# Mutating a minibinder against a Deinococcus DUF7669 protein

The starting design is a helical, 76-residue minibinder that lays its fifth helix and nearby loops against an arginine-rich face of the target, a DUF7669 domain-containing protein from Deinococcus.

Target sequence: MTCRDDILAVARELSAAHPSGTFSVQGVLEVLRARQTPYSDADIRRHISTFMCANAVGSHAAQFQDLERVSRGLYKLL

Starting design: QSIEDFLRENPDELPEYRRAAEKIFAFFDGRPYTVETAKEFLRVAKSDPELSNLLEKLKDFSIAEIIDTLGDFFNQ

Predicted starting complex, target first:
């Protein structure tokens, strides 16, 4: 239904496939693009890095506690 | 307007923005990204004209989005 739901589904798939249990923003963009997402790359980035990221700082940050930023471009599910 | 659109619309300023981005990356190199380190970064940035100029133009975005997008845009 939402951009957030699509991101969570892909993040679960990518995290399960990676030994560290993390996923990258680029990985999510590539999968969602291949699935013909109606959301722009910028919308997806903003959701991951800001709305859904528990340790985000700044405007509109941390509206949901779905993800944690580990390093540049790299996140994990909470 | 996205951060990517802002950068593409200002090509003459990209050398300055790249220098500013490199300073952001250098600050967080070896530091964990936390609320506390992000706030310290904002305080340090006030004294650097290139950093403060870019951050003011991107004030509607979170620090994480700025770091991630600048990293991807400048291939760092």
């Amino acid at each position: 239904m939402t951009c957030r739901d699509d991101i969570l589904a892909v993040a679960r798939e990518l995290s399960a496939a990676h030994p560290s249990g993390t996923f990258s923003v680029q990985g999510v963009l590539e999968v969602l693009r291949a699935r013909q997402t109606p959301y722009s790359d910028a919308d997806i980035r903003r959701h991951i890095s800001t709305f859904m990221c528990a340790n985000a700082v700044g405007s509109h940050a941390a509206q949901f506690q779905d993800l944690e930023r580990v390093s540049r471009g790299l996140y994990k599910l909470l | 307007q996205s951060i990517e659109d802002f950068l593409r619309e200002n090509p003459d300023e990209l050398p300055e923005y790249r220098r500013a981005a490199e300073k952001i990356f250098a600050f967080f190199d070896g530091r964990p990204y936390t609320v506390e380190t992000a706030k310290e970064f904002l305080r340090v940035a006030k004294s650097d004209p290139e950093l403060s100029n870019l951050l003011e133009k991107l004030k509607d975005f979170s620090i994480a989005e700025i770091i991630d997008t600048l990293g991807d845009f400048f291939n760092q």

Nothing here is measured experimentally; structures and binding effects alike are computational predictions.

On helix 5, binder E65, D68 and D72 form salt bridges with target R46, R69 and R45, respectively. On helix 3, binder V35 and A38 rest against target V57. Below, residues are the binder's unless assigned to the target. Each design is built from and compared with the running best, initially the starting design.

## Design 1: I67A and T69E

On helix 5, I67 lies against target R69 and R72, while T69 grazes target R45. Might this variant bind more poorly?

Prediction: Yes, much more poorly, with no reliable placement on the target. Alanine may offer the arginine stems too little surface, though T69E could also contribute.

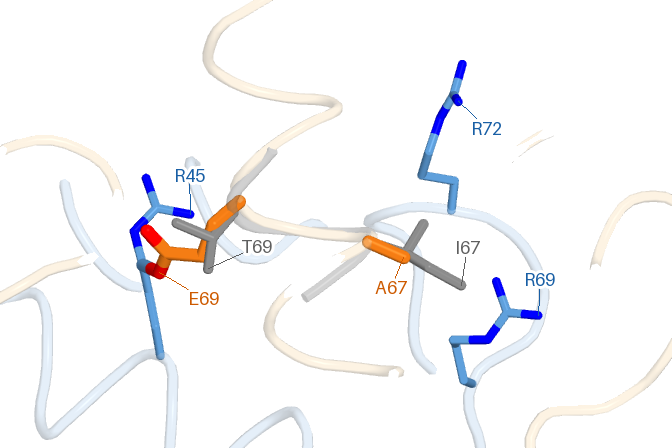
I67A and T69E near target R45, R69 and R72, with old side chains gray, new ones orange and target residues blue. Throughout, dashed lines are the polar contacts of just the one model drawn; the text follows the consensus of the predictions, so the two can differ.

## Design 2: F25L and F61L

F25, on helix 2, contacts target R72, and loop residue F61 contacts target R46. Does binding survive two leucines intact?

Prediction: No, it weakens greatly, and no convincing complex forms. Flat aromatic rings may suit these arginines better than branched leucines.

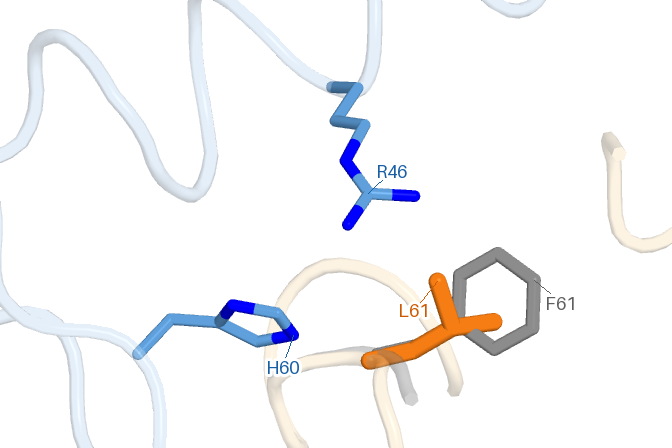
F61L beside target R46 and H60.

## Design 3: A38K and E65S

A38 sits against target V57, and E65 pairs with target R46. Is this change favourable for binding?

Prediction: No, highly unfavourable, leaving the binder's position uncertain. Serine cannot keep the salt bridge, and lysine may crowd a small nonpolar contact.

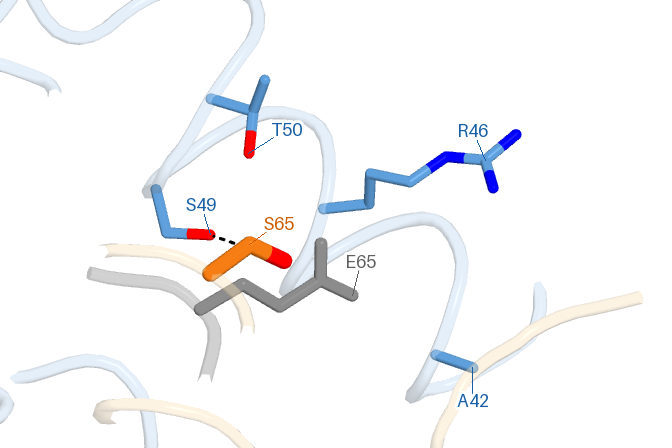
E65S with target A42, R46, S49 and T50.

## Design 4: Y33V and F61P

In the loops, Y33 leans on target N55 and R69, and F61 on target R46. Any binding benefit?

Prediction: None. The pair is a major liability, with no dependable docking. Lost aromatic surface is a plausible cause, and proline may distort the approach to helix 5.

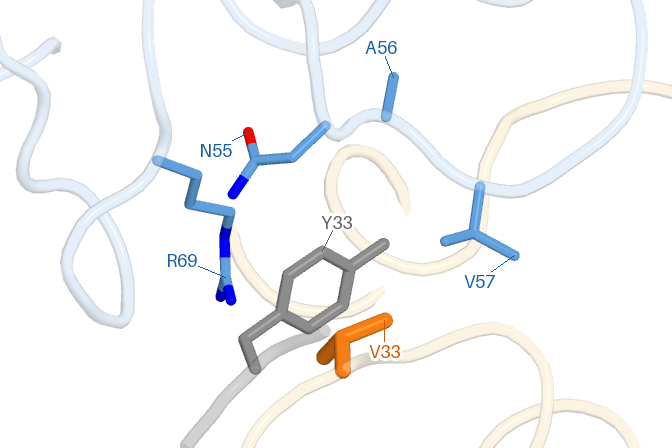
Y33V with target N55, A56, V57 and R69.

## Design 5: E4Q and D72S

E4, on helix 1, and D72 both form salt bridges with target R45; D72 also hydrogen-bonds to target Q26. Does neutralizing them help or harm binding?

Prediction: It harms it severely, and no clear binding mode emerges. Target R45 probably needs at least one acidic partner.

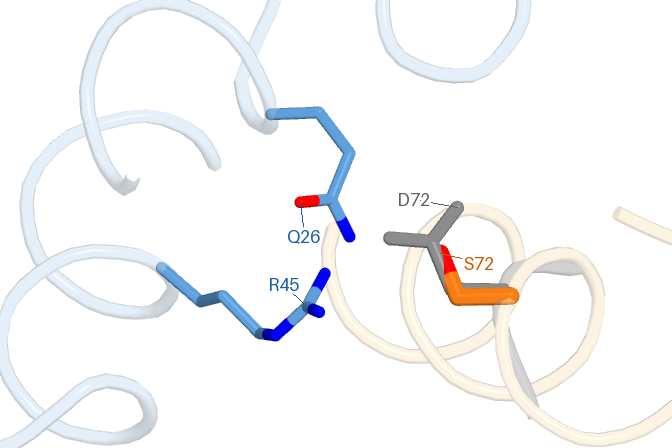
D72S laid onto the earlier design's pose, near target Q26 and R45.

## Design 6: I24M and A64G

I24, on helix 2, has no lasting target contact, while A64, on helix 5, presses against target S49. How does this variant stack up against the running best?

Prediction: Far ahead, and both mutations carry forward. M24 also lacks a lasting contact, while G64 brushes target S49, R69 and Y75. Removing the methyl may let the helix settle closer, or methionine may improve internal packing; their effects are not separated.

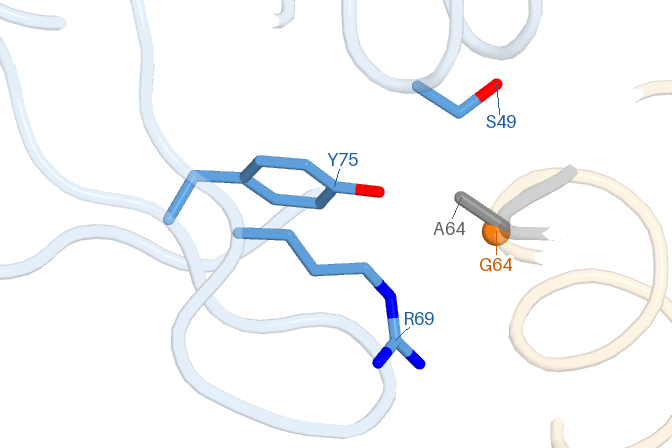
A64G with target S49, R69 and Y75.

## Design 7: E65D and D68P

E65 pairs with target R46. D68 pairs with target R69 and hydrogen-bonds to the target's Y75 and G73 backbone. Should poorer binding be expected?

Prediction: Yes, far poorer, without a trustworthy pose. Proline cannot supply the polar network of D68 and probably disrupts helix 5.

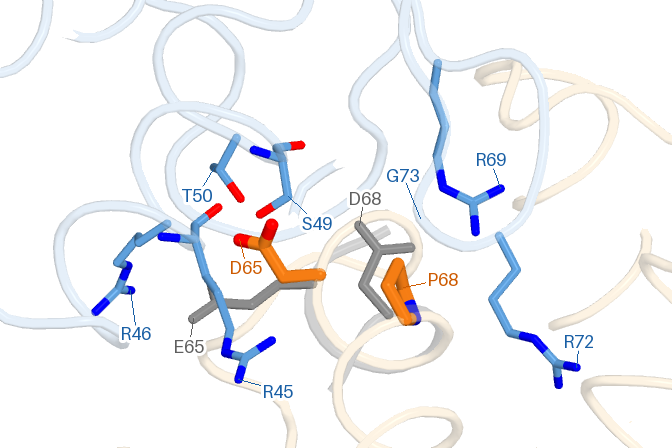
D68P and E65D laid onto the earlier design's pose, near target R46, R69 and G73.

## Design 8: L42R and E65D

L42, on helix 3, skims target V57, and E65 lies along target R46 in a salt bridge. Does binding come through intact?

Prediction: No, it weakens sharply. R42 grazes target V57 and G58, I63 loses its packing against target V57, and D65 keeps only faint contacts. Aspartate seems too short for the salt bridge. Since a pose survives E65D here, D68P probably contributes to its loss in design 7.

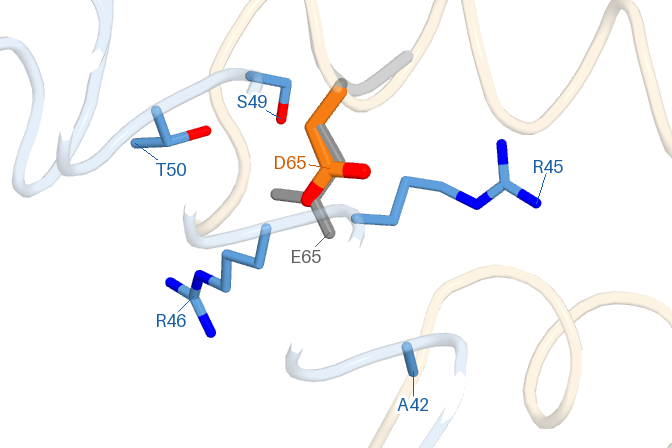
E65D with target R45, R46, S49 and T50.

## Design 9: Y33M and D72P

Y33 rests on target N55 and R69, while D72 engages target Q26 and R45. Would these mutations favour binding?

Prediction: No, they are unfavourable. M33 contacts target R69, V70 and S71, and its backbone hydrogen-bonds to target N55. P72 has no persistent contact, and I67 leaves target R69. Losing the acid may explain the decline, although the binder still docks without it.

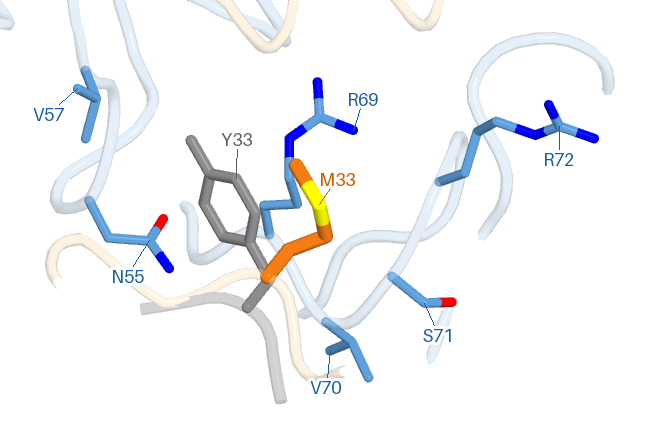
Y33M with target N55, R69, V70 and S71.

## Design 10: I67L and D68K

I67 touches target R69 and R72, and D68 links target R69, G73 and Y75. Is there any gain in binding?

Prediction: None; this is a large setback with no settled pose. Lysine beside target R69 likely turns attraction into repulsion, obscuring any effect of leucine.

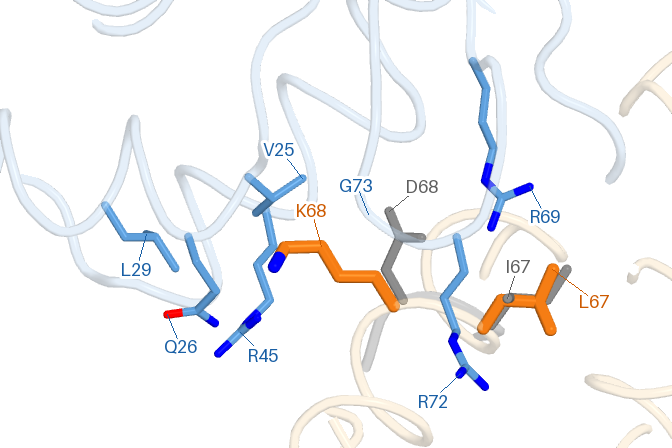
D68K and I67L laid onto the earlier design's pose, near target R69, R72 and G73.

## Design 11: D60L and Q76W

Loop residue D60 and terminal Q76 hydrogen-bond through their backbones to target R46 and R72, respectively. Put plainly, do the mutations help or harm?

Prediction: Neither, really, and they are not kept. Both bonds persist, presumably because they need no particular side chain. W76 adds packing against target R72 without an evident net benefit.

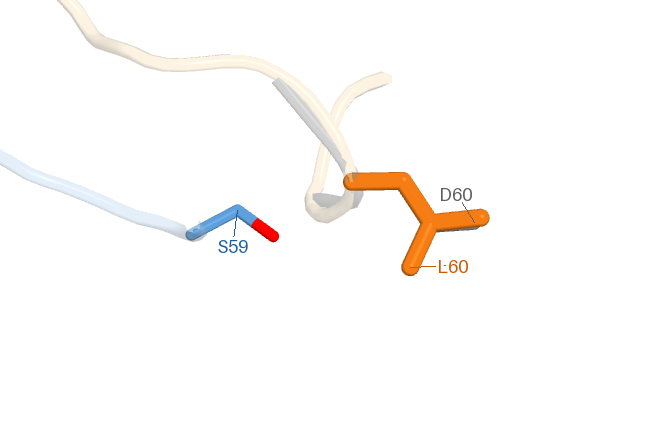
D60L beside target S59.

## Design 12: S62Y and D68E

S62, just before helix 5, hydrogen-bonds to target T50, and D68 sits among target R69, G73 and Y75. How does this variant compare with the running best?

Prediction: Far behind, with no credible bound arrangement. Glutamate keeps the charge but may overshoot its partners, and tyrosine may be too bulky for the serine's place.

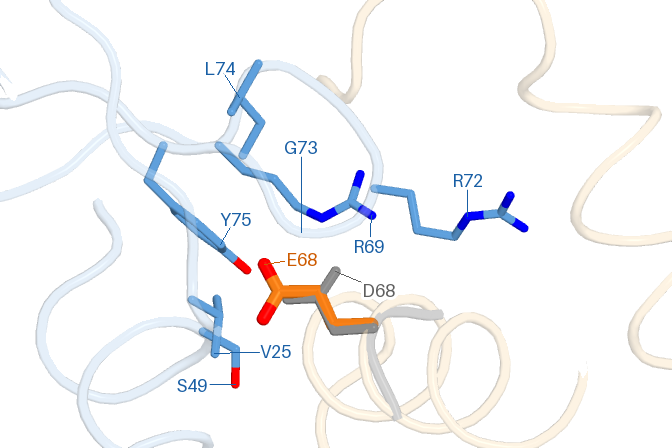
D68E laid onto the earlier design's pose, near target R69, G73 and Y75.

## Design 13: E65P and D72N

E65 pairs with target R46, while D72 meets target R45 and Q26. Might binding be poorer?

Prediction: Yes, much poorer, and the docking is unresolved. Neither replacement can form a salt bridge, and proline may also strain helix 5.

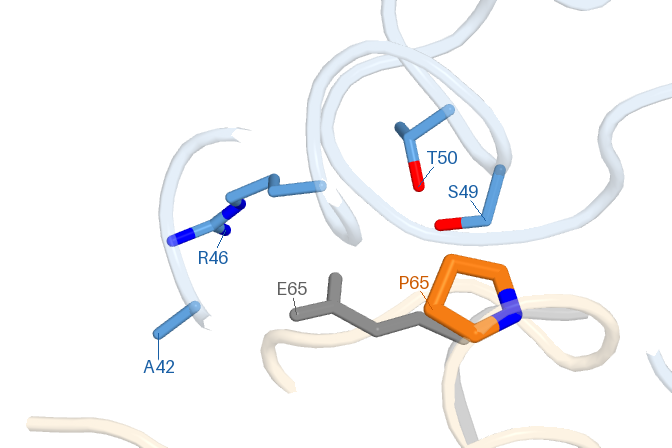
E65P laid onto the earlier design's pose, near target R46, S49 and T50.

## Design 14: S62D and I67V

S62 hydrogen-bonds to target T50, and I67 spans target R69 and R72. Does binding hold up?

Prediction: No, it falls steeply. D62 touches target T50, V57 and G58, but its hydrogen bond moves to the backbone of target S59. V67 reaches only target R72, and D72 gains packing against target R45. The new contacts apparently cannot offset the serine's lost bond, the smaller hydrophobe, or both.

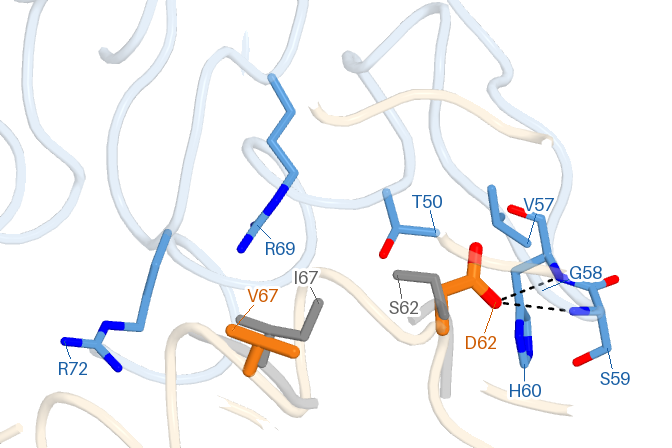
S62D and I67V with target T50, S59, R69 and R72.

## Design 15: E4R and F25Q

E4 pairs with target R45, and F25 lies against target R72. Is this a favourable exchange?

Prediction: No, strongly unfavourable, with no well-defined complex. R4 may repel target R45, while glutamine gives up the aromatic surface.

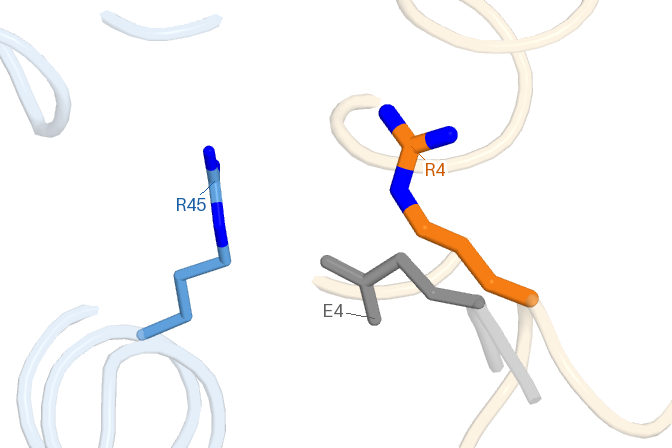
E4R beside target R45.

## Design 16: S62I and D68H

S62 bonds to target T50, and D68 to target R69, G73 and Y75. Any benefit from these replacements?

Prediction: None. They are a heavy liability, and the binder cannot be placed reliably. Isoleucine lacks the hydroxyl and histidine the negative charge, so both polar anchors are probably lost.

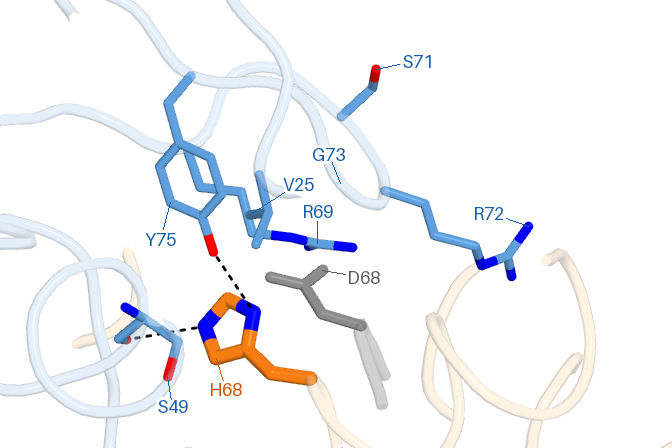
D68H with target R69, G73 and Y75.

## Design 17: T37L and N53R

Neither T37, on helix 3, nor N53, on helix 4, consistently touches the target. Does mutating them help or harm binding?

Prediction: It helps greatly, and both join the running best. L37 and R53 make no consistent contact either. Elsewhere, D29 gains a salt bridge with target R72 and Y33 a backbone-to-backbone hydrogen bond with target V70, while I67 loses its packing against target R69. The fold may shift subtly, but the contacts do not show how either mutation acts.

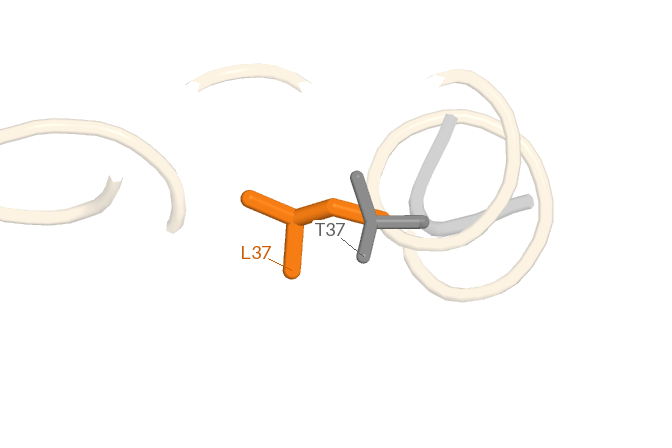
T37L, with no target residue close enough to draw.

## Design 18: V35E and S62D

V35 nestles against target N55 and V57, and S62 hydrogen-bonds to target T50. Where does this variant stand against the running best?

Prediction: Behind it. E35 retains only target V57. D62 touches target T50, A56 and V57 and hydrogen-bonds to that valine's backbone, while I63 loses both its bond and its packing there. D72 gains packing against target Q26. As in design 14, aspartate may misalign the loop, though V35E could share the blame.

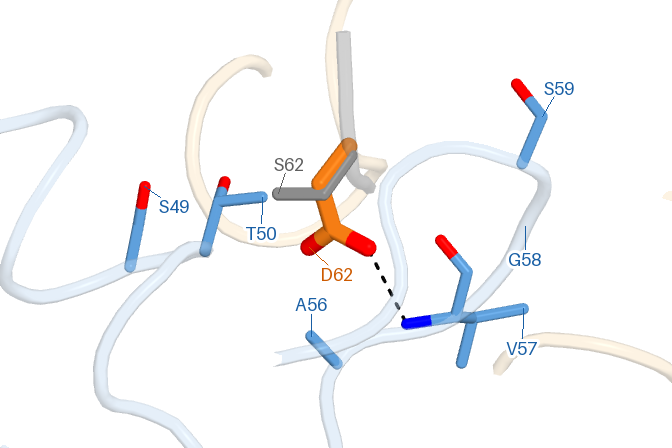
S62D with target T50, A56 and V57.

## What this target wants from a binder

The overall best is design 17, carrying I24M, T37L, N53R and A64G. It has a confidently modelled interface and is predicted to bind far better than the start.

Final design: QSIEDFLRENPDELPEYRRAAEKMFAFFDGRPYTVELAKEFLRVAKSDPELSRLLEKLKDFSIGEIIDTLGDFFNQ

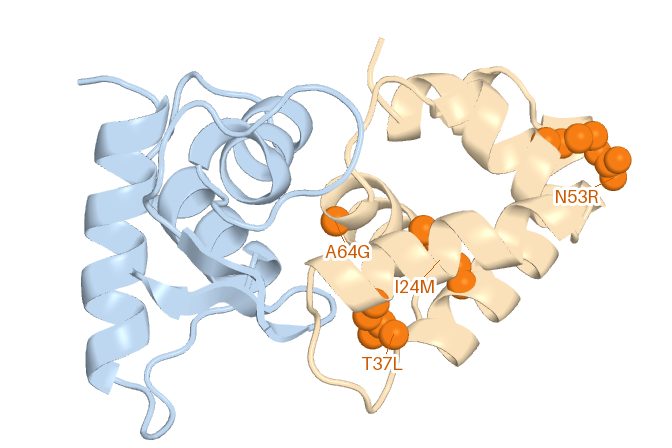
The final complex, with the target pale blue, the binder pale orange and side chains that differ from the start as orange spheres.

The predictions favour acids matched in reach to the target's arginines: D68 for target R69, E65 for target R46, E4 and D72 for target R45, and D29 for target R72. Around them, they favour aromatic F25, Y33 and F61 and aliphatic I67 against the arginines, with nonpolar V35, A38 and I63 around target V57. Small residues appear to suit the closest approach, with S62 bonding to target T50 and the G64 backbone to target R69.

Designs that remove or reverse these charges, resize the acids at 65 or 68, trim the aromatics, enlarge S62 or put proline in helix 5 all fare worse in prediction. Positions 60 and 76, which bond through their backbones, tolerate the changes tried. Because mutations come in pairs, these individual preferences remain inferences. Both predicted gains preserve the charged and aromatic anchors and include changes away from the interface.